User: A phenylalanine sits among the charged side chains of a helix in my target, an AAA domain-containing protein from Capnocytophaga.

The target sequence is: MKVIHIQGAQNTGKTTLCNRIDEWLLNNRIYELQQLISSRKSGQNSSIKEIIKIEVIKKILPHNDFYAVYDIQFSTGGNKRVIINTLSDCNTITEFENFYNNNKNNGYDVFITTIRNGNTPQKVIKEFYEKELKSINLPTKPNGIINLNKNPITNVVESYAMLYYEFISLFEKLI

My 80-residue starting minibinder is: QSLKEEAFEALREIAKKSPDVKEAILKLLDFAVNDDNEDDEEIEKAIDQFDSEERRILMRVFDELDRDELREIKDRLEAA

Here is the predicted structure of the unmutated complex.
Amino acid sequence: MKVIHIQGAQNTGKTTLCNRIDEWLLNNRIYELQQLISSRKSGQNSSIKEIIKIEVIKKILPHNDFYAVYDIQFSTGGNKRVIINTLSDCNTITEFENFYNNNKNNGYDVFITTIRNGNTPQKVIKEFYEKELKSINLPTKPNGIINLNKNPITNVVESYAMLYYEFISLFEKLI
Amino acid sequence: QSLKEEAFEALREIAKKSPDVKEAILKLLDFAVNDDNEDDEEIEKAIDQFDSEERRILMRVFDELDRDELREIKDRLEAA
Repeated sequence: MKVIHIQGAQNTGKTTLCNRIDEWLLNNRIYELQQLISSRKSGQNSSIKEIIKIEVIKKILPHNDFYAVYDIQFSTGGNKRVIINTLSDCNTITEFENFYNNNKNNGYDVFITTIRNGNTPQKVIKEFYEKELKSINLPTKPNGIINLNKNPITNVVESYAMLYYEFISLFEKLI
Repeated sequence: QSLKEEAFEALREIAKKSPDVKEAILKLLDFAVNDDNEDDEEIEKAIDQFDSEERRILMRVFDELDRDELREIKDRLEAA
């Protein structure tokens, strides 16, 4: 299972970016995702996987947080399952564990989670959350990181666009 | 304010469990307040002193309070 961290201190826009990703995956943007994946392939003898379909199971949480599973079907007949947890700053691990286990099916290929980072007390919160993840046998070592502390989503649409494309580039490499 | 007082009372109750648990609470507060290069293993070791409910309370305290509020709580727990 590959792991993507969406990292930032409190109020840097982690949940907002996650909602943008959800919107991108679901709001008839499958064609845009396919075009971005195609444009990221090398020009030399690359086989391009086309996304046929994305199915979603989502649990809405307060304050625009959510859990979601995306089942991404490719033209090659392969599927990728992606699970996301947007709420890493409260002790909700029991609810997430239930969601995770109830929707596991044949397992998950990518785990996306928000993660606190920065100085104190953000690092203490990060360690508590990672301890909770370890307690349910989820990996905590990231294969990729999106760091909102460098480019916080607080003021401008352009910041969303930059982080959004950074996420898409990373996600394409890992699926 | 009531959130800070609720946090202090909750941590004081957890600290009564043992001197080792009180020391673990104070160590986590010290890491949060002093903004130094912490050892992730030392943070994890301190967190291991708590059960699941205690960890949930601690996580909420560190999420809801700022550094100045956490420093005040640390000083009060040391004095108690």

Advisor: That residue is the target's F128. Every structure and binding outcome here is predicted rather than measured. The starting design has no reliable pose on the target. It is our first reference, the best design so far, from which each variant is made.

User: What happens with L to F at position 28 and R to Y at positions 56 and 67?

Advisor: The old residues have no contacts to go by. This variant is expected to be a weaker binder, so the reference stays. It also lacks a dependable pose, leaving the cause unclear.

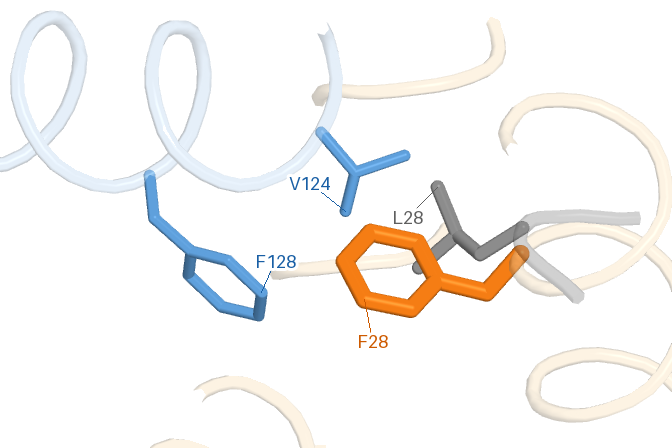
L to F at position 28 is shown with target V124 and F128, the old side chain gray, the new one orange and target residues blue. Each close-up shows one of several predicted models, with close polar atoms joined by dashes; the text follows the consensus of the predictions, so the two can differ.

User: And F to I at position 62?

Advisor: Binder F62, in helix 4, likewise has no assignable contacts. The variant is expected to be a stronger binder and becomes the reference. I62 rests against target V124 and I125, plausibly a good match of nonpolar surfaces.

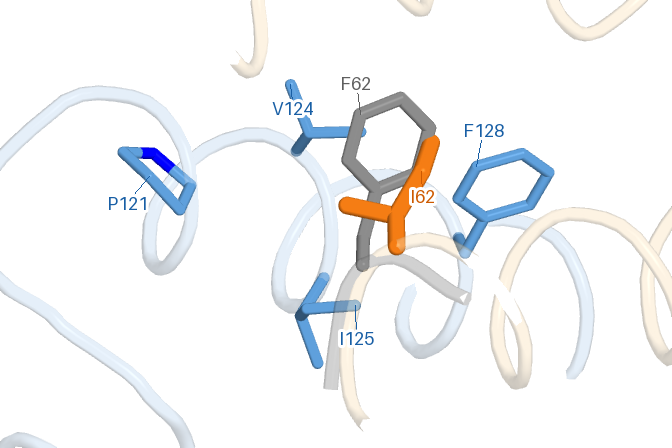
F to I at position 62 is shown with target P121, V124, I125 and F128.

User: What about D to L at position 36 with M to L at position 59?

Advisor: The binder's loop residue D36 has no consistent partner, while M59 in helix 4 lies against target D89, C90, I125, F128 and Y129. A much weaker binder is expected, and neither mutation stays. The pose becomes uncertain, perhaps because branched leucine cannot match methionine's reach.

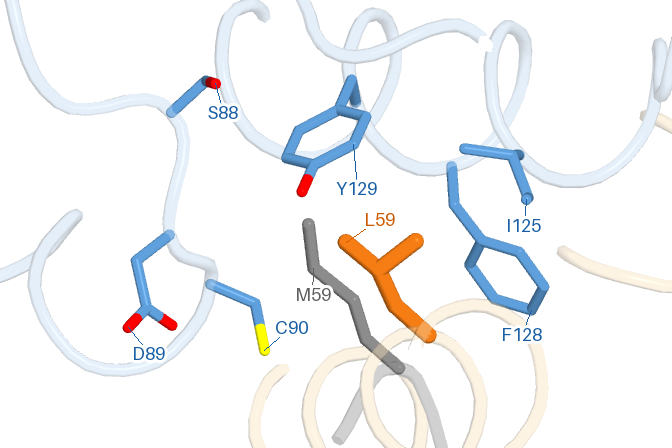
M to L at position 59 appears with target D89, C90, I125, F128 and Y129.

User: D to W at position 35 and R to G at position 60?

Advisor: Binder D35, in a loop, grazes target N119 and T120, and R60 in helix 4 leans on target C90. The pair is expected to give a weaker binder and is dropped. No clear pose emerges. Tryptophan may crowd the loop, or glycine may loosen the helix.

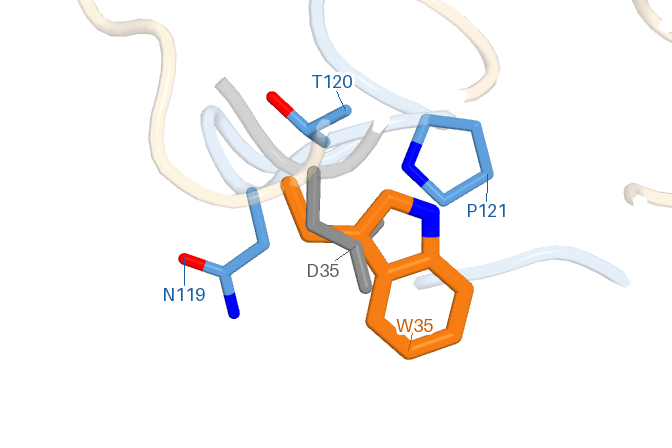
D to W at position 35 appears with target N119, T120 and P121.

User: How about I to G at position 62 and D to Y at position 63?

Advisor: Binder I62 meets target V124 and I125. Its neighbor D63 touches I125 and forms a salt bridge with target R116, though near the like-charged D89. Expect a weaker binder, so the reference holds. The placement is unreliable, possibly because both nonpolar packing and a charge pair are removed.

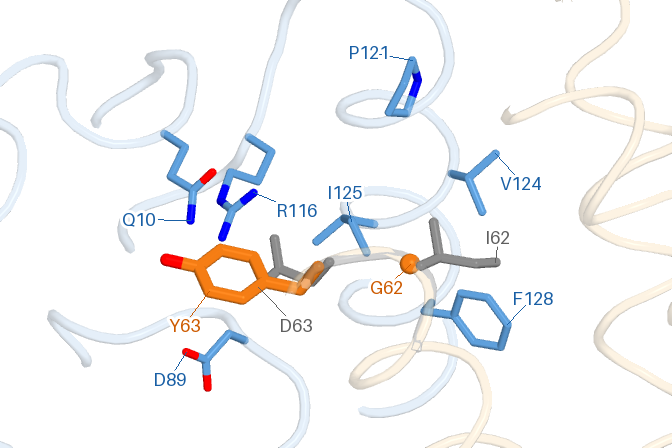
I to G at position 62 and D to Y at position 63 are overlaid on the earlier pose, with target D89, R116, V124 and I125.

User: I to G at position 47 with D to F at position 48?

Advisor: In binder helix 3, I47 contacts target E127, F128 and K131, and D48 pairs with K131's charge. This variant is expected to be a weaker binder and is set aside. It has no trustworthy pose, and lost packing, helix stability or charge pairing could each contribute.

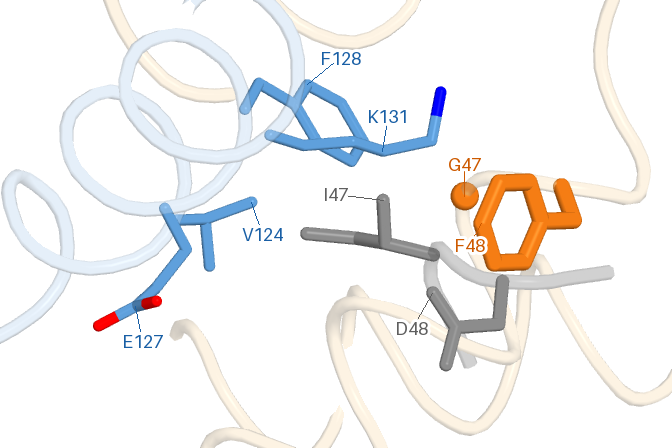
I to G at position 47 and D to F at position 48 appear with target E127, F128 and K131.

User: What of A to G at position 32, M to W at position 59 and I to F at position 62?

Advisor: Binder A32, in helix 2, skims target T120, P121 and V124. M59 occupies the patch around target C90 and Y129, and I62 covers V124 and I125. Together the mutations are expected to make a much stronger binder, our new reference.

G32 keeps the same light contacts, W59 adds target I93 and E132, and F62 adds F128. Salt bridges form from binder E44 to target K134 and from binder R56 to target E97 and E132, while binder L28 loses its packing against F128, as D63 does against I125. The larger rings probably fill the nonpolar surface better, but no mutation is isolated. Isoleucine beat phenylalanine at position 62 earlier, so the preference there may depend on its neighbors.

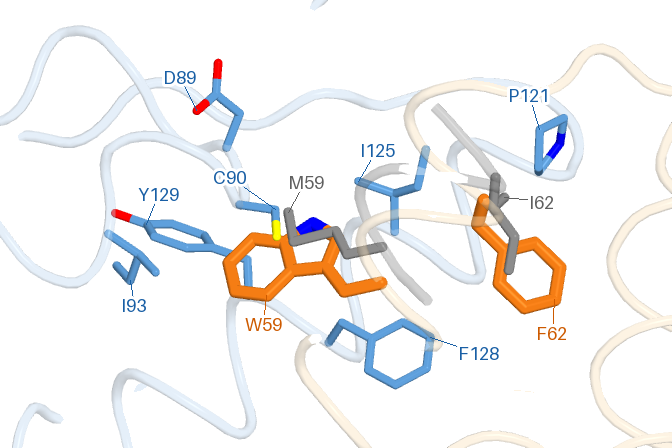
M to W at position 59 and I to F at position 62 appear with target C90, I93, I125, F128 and Y129.

User: I to A at position 47 and F to H at position 62?

Advisor: Binder I47 touches target E127 and F128, and F62 touches target V124, I125 and F128. The result is expected to be a far weaker binder and is discarded. With no firm pose, the reason is a guess: small alanine and polar histidine may cover the surface around F128 poorly.

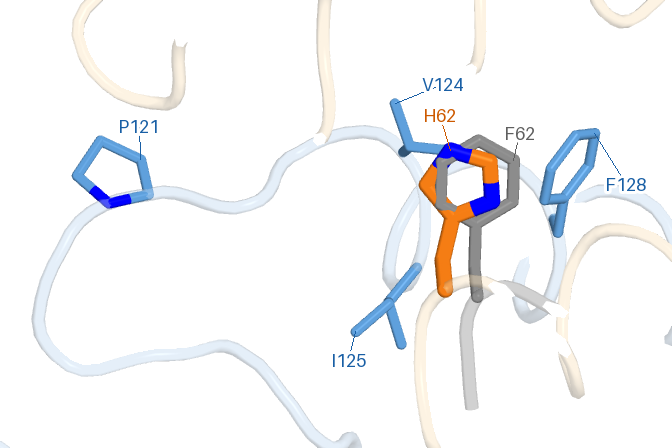
F to H at position 62 appears with target P121, V124, I125 and F128.

User: And R to I at position 55 with R to A at position 60?

Advisor: In binder helix 4, R55 lies along target F128 and K131, while R60 contacts target C90 and hydrogen-bonds to N91. The reference stays, since a weaker binder is expected. I55 adds target E132, but A60 only brushes C90. Elsewhere, binder L28, S52 and F62 gain contacts with target F128, E132 and P121, respectively. Losing two positive charges near acidic target residues may outweigh those gains.

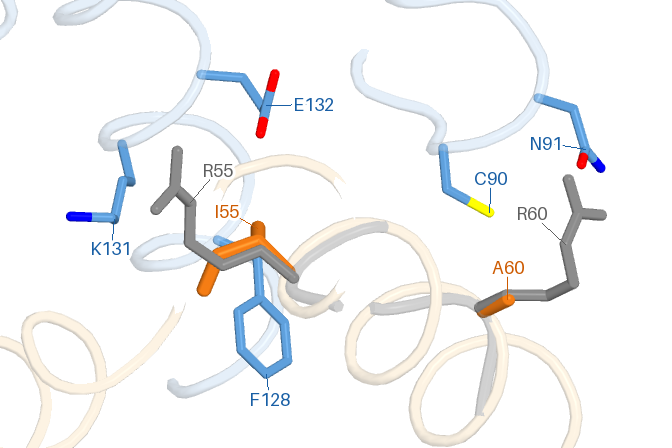
R to I at position 55 and R to A at position 60 appear with target C90, N91, F128, K131 and E132.

User: D to E at position 35 and L to R at position 58?

Advisor: Binder D35 now hydrogen-bonds to target T120, and L58 in helix 4 sits against target F128. This is expected to be a much weaker binder and goes no further. Its pose is unresolved. Burying arginine's charge beside F128 could be costly, although the longer loop side chain may also matter.

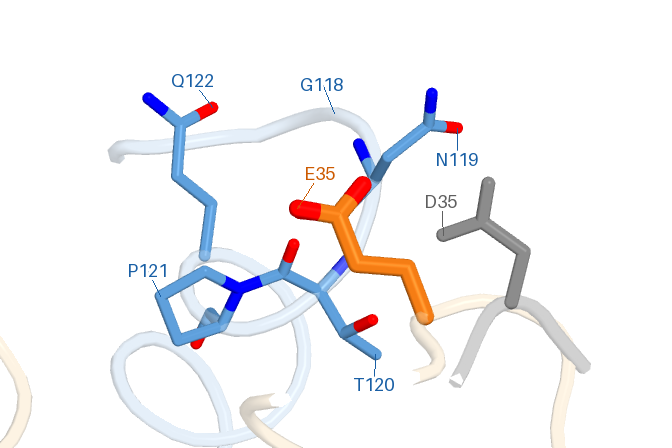
D to E at position 35 is overlaid on the earlier pose, with target N119, T120 and P121.

User: What about I to M at position 47, R to K at position 60 and R to E at position 67?

Advisor: Binder I47 meets target E127 and F128, R60 meets target C90 and N91, and R67 in helix 5 hydrogen-bonds to the backbone of target T120. A far weaker binder is expected, so none is kept. M47 retains both partners, but K60 scarcely reaches N91, E67 merely grazes target P121, and binder I43 loses target V124. The missing hydrogen bonds and packing may share responsibility.

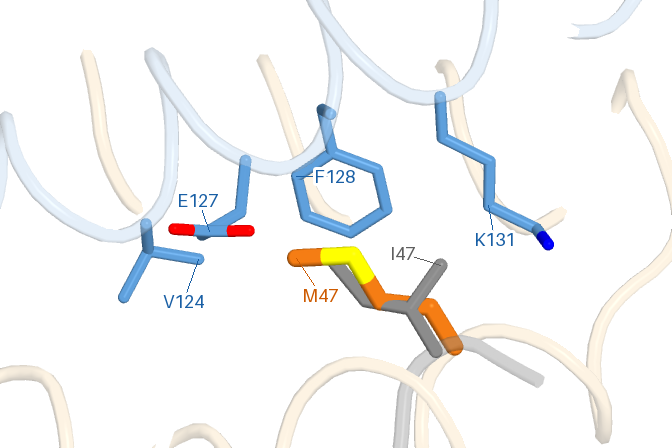
I to M at position 47 appears with target V124, E127, F128 and K131.

User: F to I at position 31 with R to L at position 56?

Advisor: Binder F31, in helix 2, brushes target T120 and V124. R56, in helix 4, contacts target I93, hydrogen-bonds to T94 and forms salt bridges with E97 and E132. The variant is expected to be a stronger binder and takes over as the reference. I31 settles against V124, L56 makes only glancing contacts, and binder R55 gains a salt bridge to E132. These gains may offset R56's lost bonds, though the contacts do not fully explain the outcome.

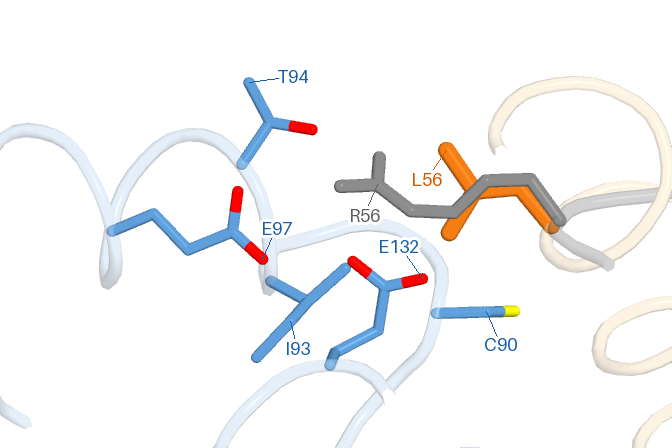
R to L at position 56 appears with target C90, I93, T94, E97 and E132.

User: And R to K at position 60 alone?

Advisor: Binder R60 still touches target C90 and hydrogen-bonds to N91. This is expected to be about as strong a binder, leaving the reference unchanged. K60 keeps C90 without the hydrogen bond, and binder W59 loses target E132. That suggests the N91 bond is dispensable here.

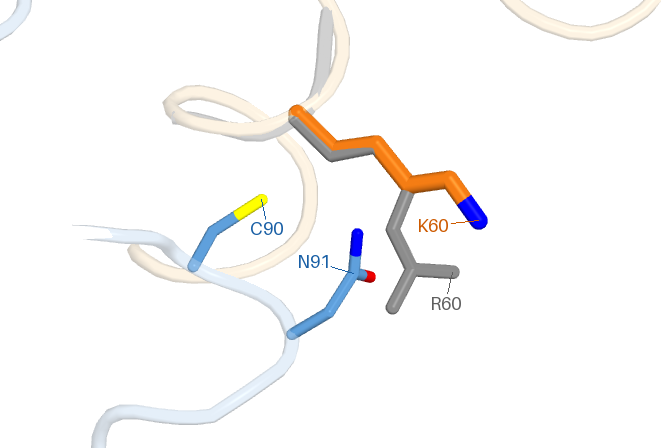
R to K at position 60 appears with target C90 and N91.

User: L to I at position 28 and S to R at position 52?

Advisor: Binder L28, in helix 2, lightly touches target V124 and F128, and S52, in helix 4, just reaches target E132. A stronger binder is expected, and both mutations enter the reference. I28 nestles against V124, while R52 hydrogen-bonds to target T94 and forms salt bridges with E97 and E132. Binder D40 also pairs with target K126, although I31, I47 and W59 lose packing against target V124, K131 and E132, respectively. Returning positive charge to the acidic patch plausibly helps, but I28 may contribute too.

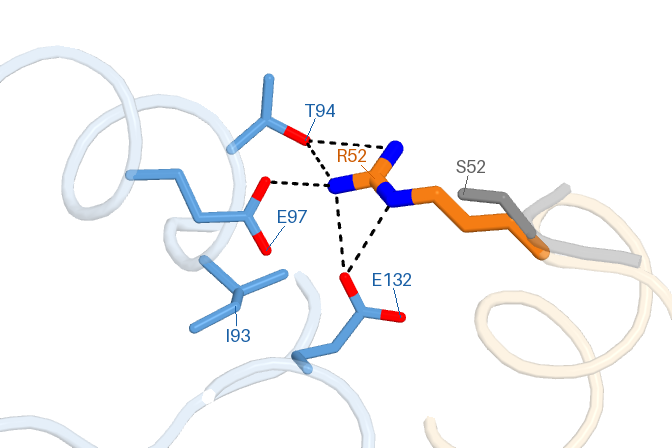
S to R at position 52 appears with target I93, T94, E97 and E132.

User: How about R to E at position 52?

Advisor: Binder R52 engages target T94, E97 and E132. Reversing its charge is expected to produce a much weaker binder, so arginine stays. No credible pose remains, consistent with repulsion from the two target glutamates.

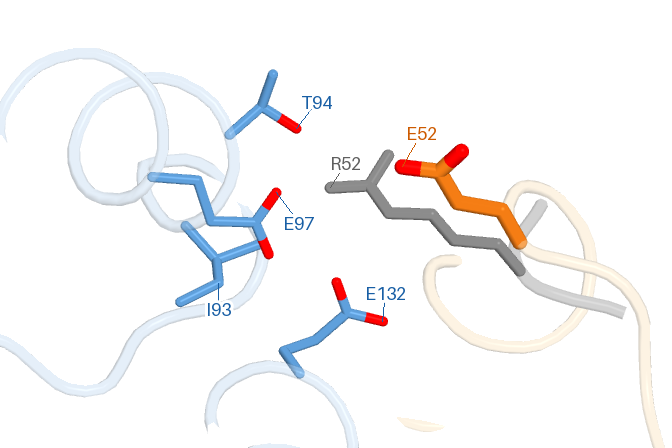
R to E at position 52 is overlaid on the earlier pose, with target T94, E97 and E132.

User: Which design is best overall, and what does this target want?

Advisor: The best carries I28, I31, G32, R52, L56 and W59, with the original F62 restored. It has a confidently predicted interface and is expected to be a much stronger binder than the start.

Its sequence is: QSLKEEAFEALREIAKKSPDVKEAILKILDIGVNDDNEDDEEIEKAIDQFDREERLILWRVFDELDRDELREIKDRLEAA

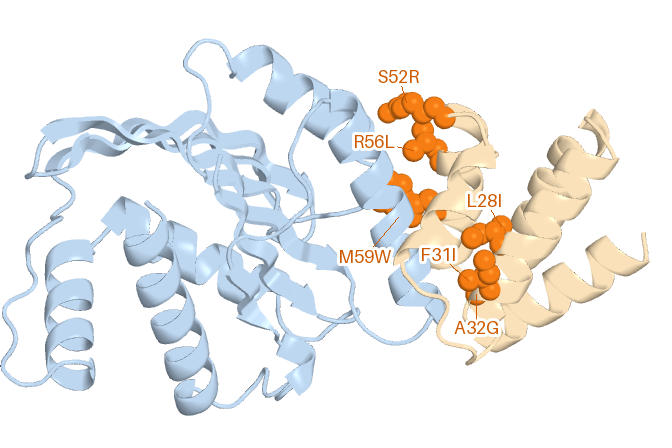
The whole final complex shows the target in pale blue, the binder in pale orange and side chains that differ from the start as orange spheres.

The predictions favor a nonpolar center on binder helix 4: L58 against target F128, a large ring at position 59 spanning target C90, I93, I125, F128 and Y129, and a hydrophobic residue at position 62 over V124 and I125. Binder isoleucines 28, 43 and 47 extend that surface.

Around it, they favor complementary charges: binder R52 and R55 facing the target's E97 and E132 patch, and binder D40, E44, D48 and D63 facing target K126, K134, K131 and R116, respectively. Position 60 accepts arginine or lysine. The clearest thing to avoid is negative charge at position 52. Combined mutations also argue, less directly, against shrinking positions 47 and 60, charging position 58, or putting leucine at 59 or glycine or histidine at 62.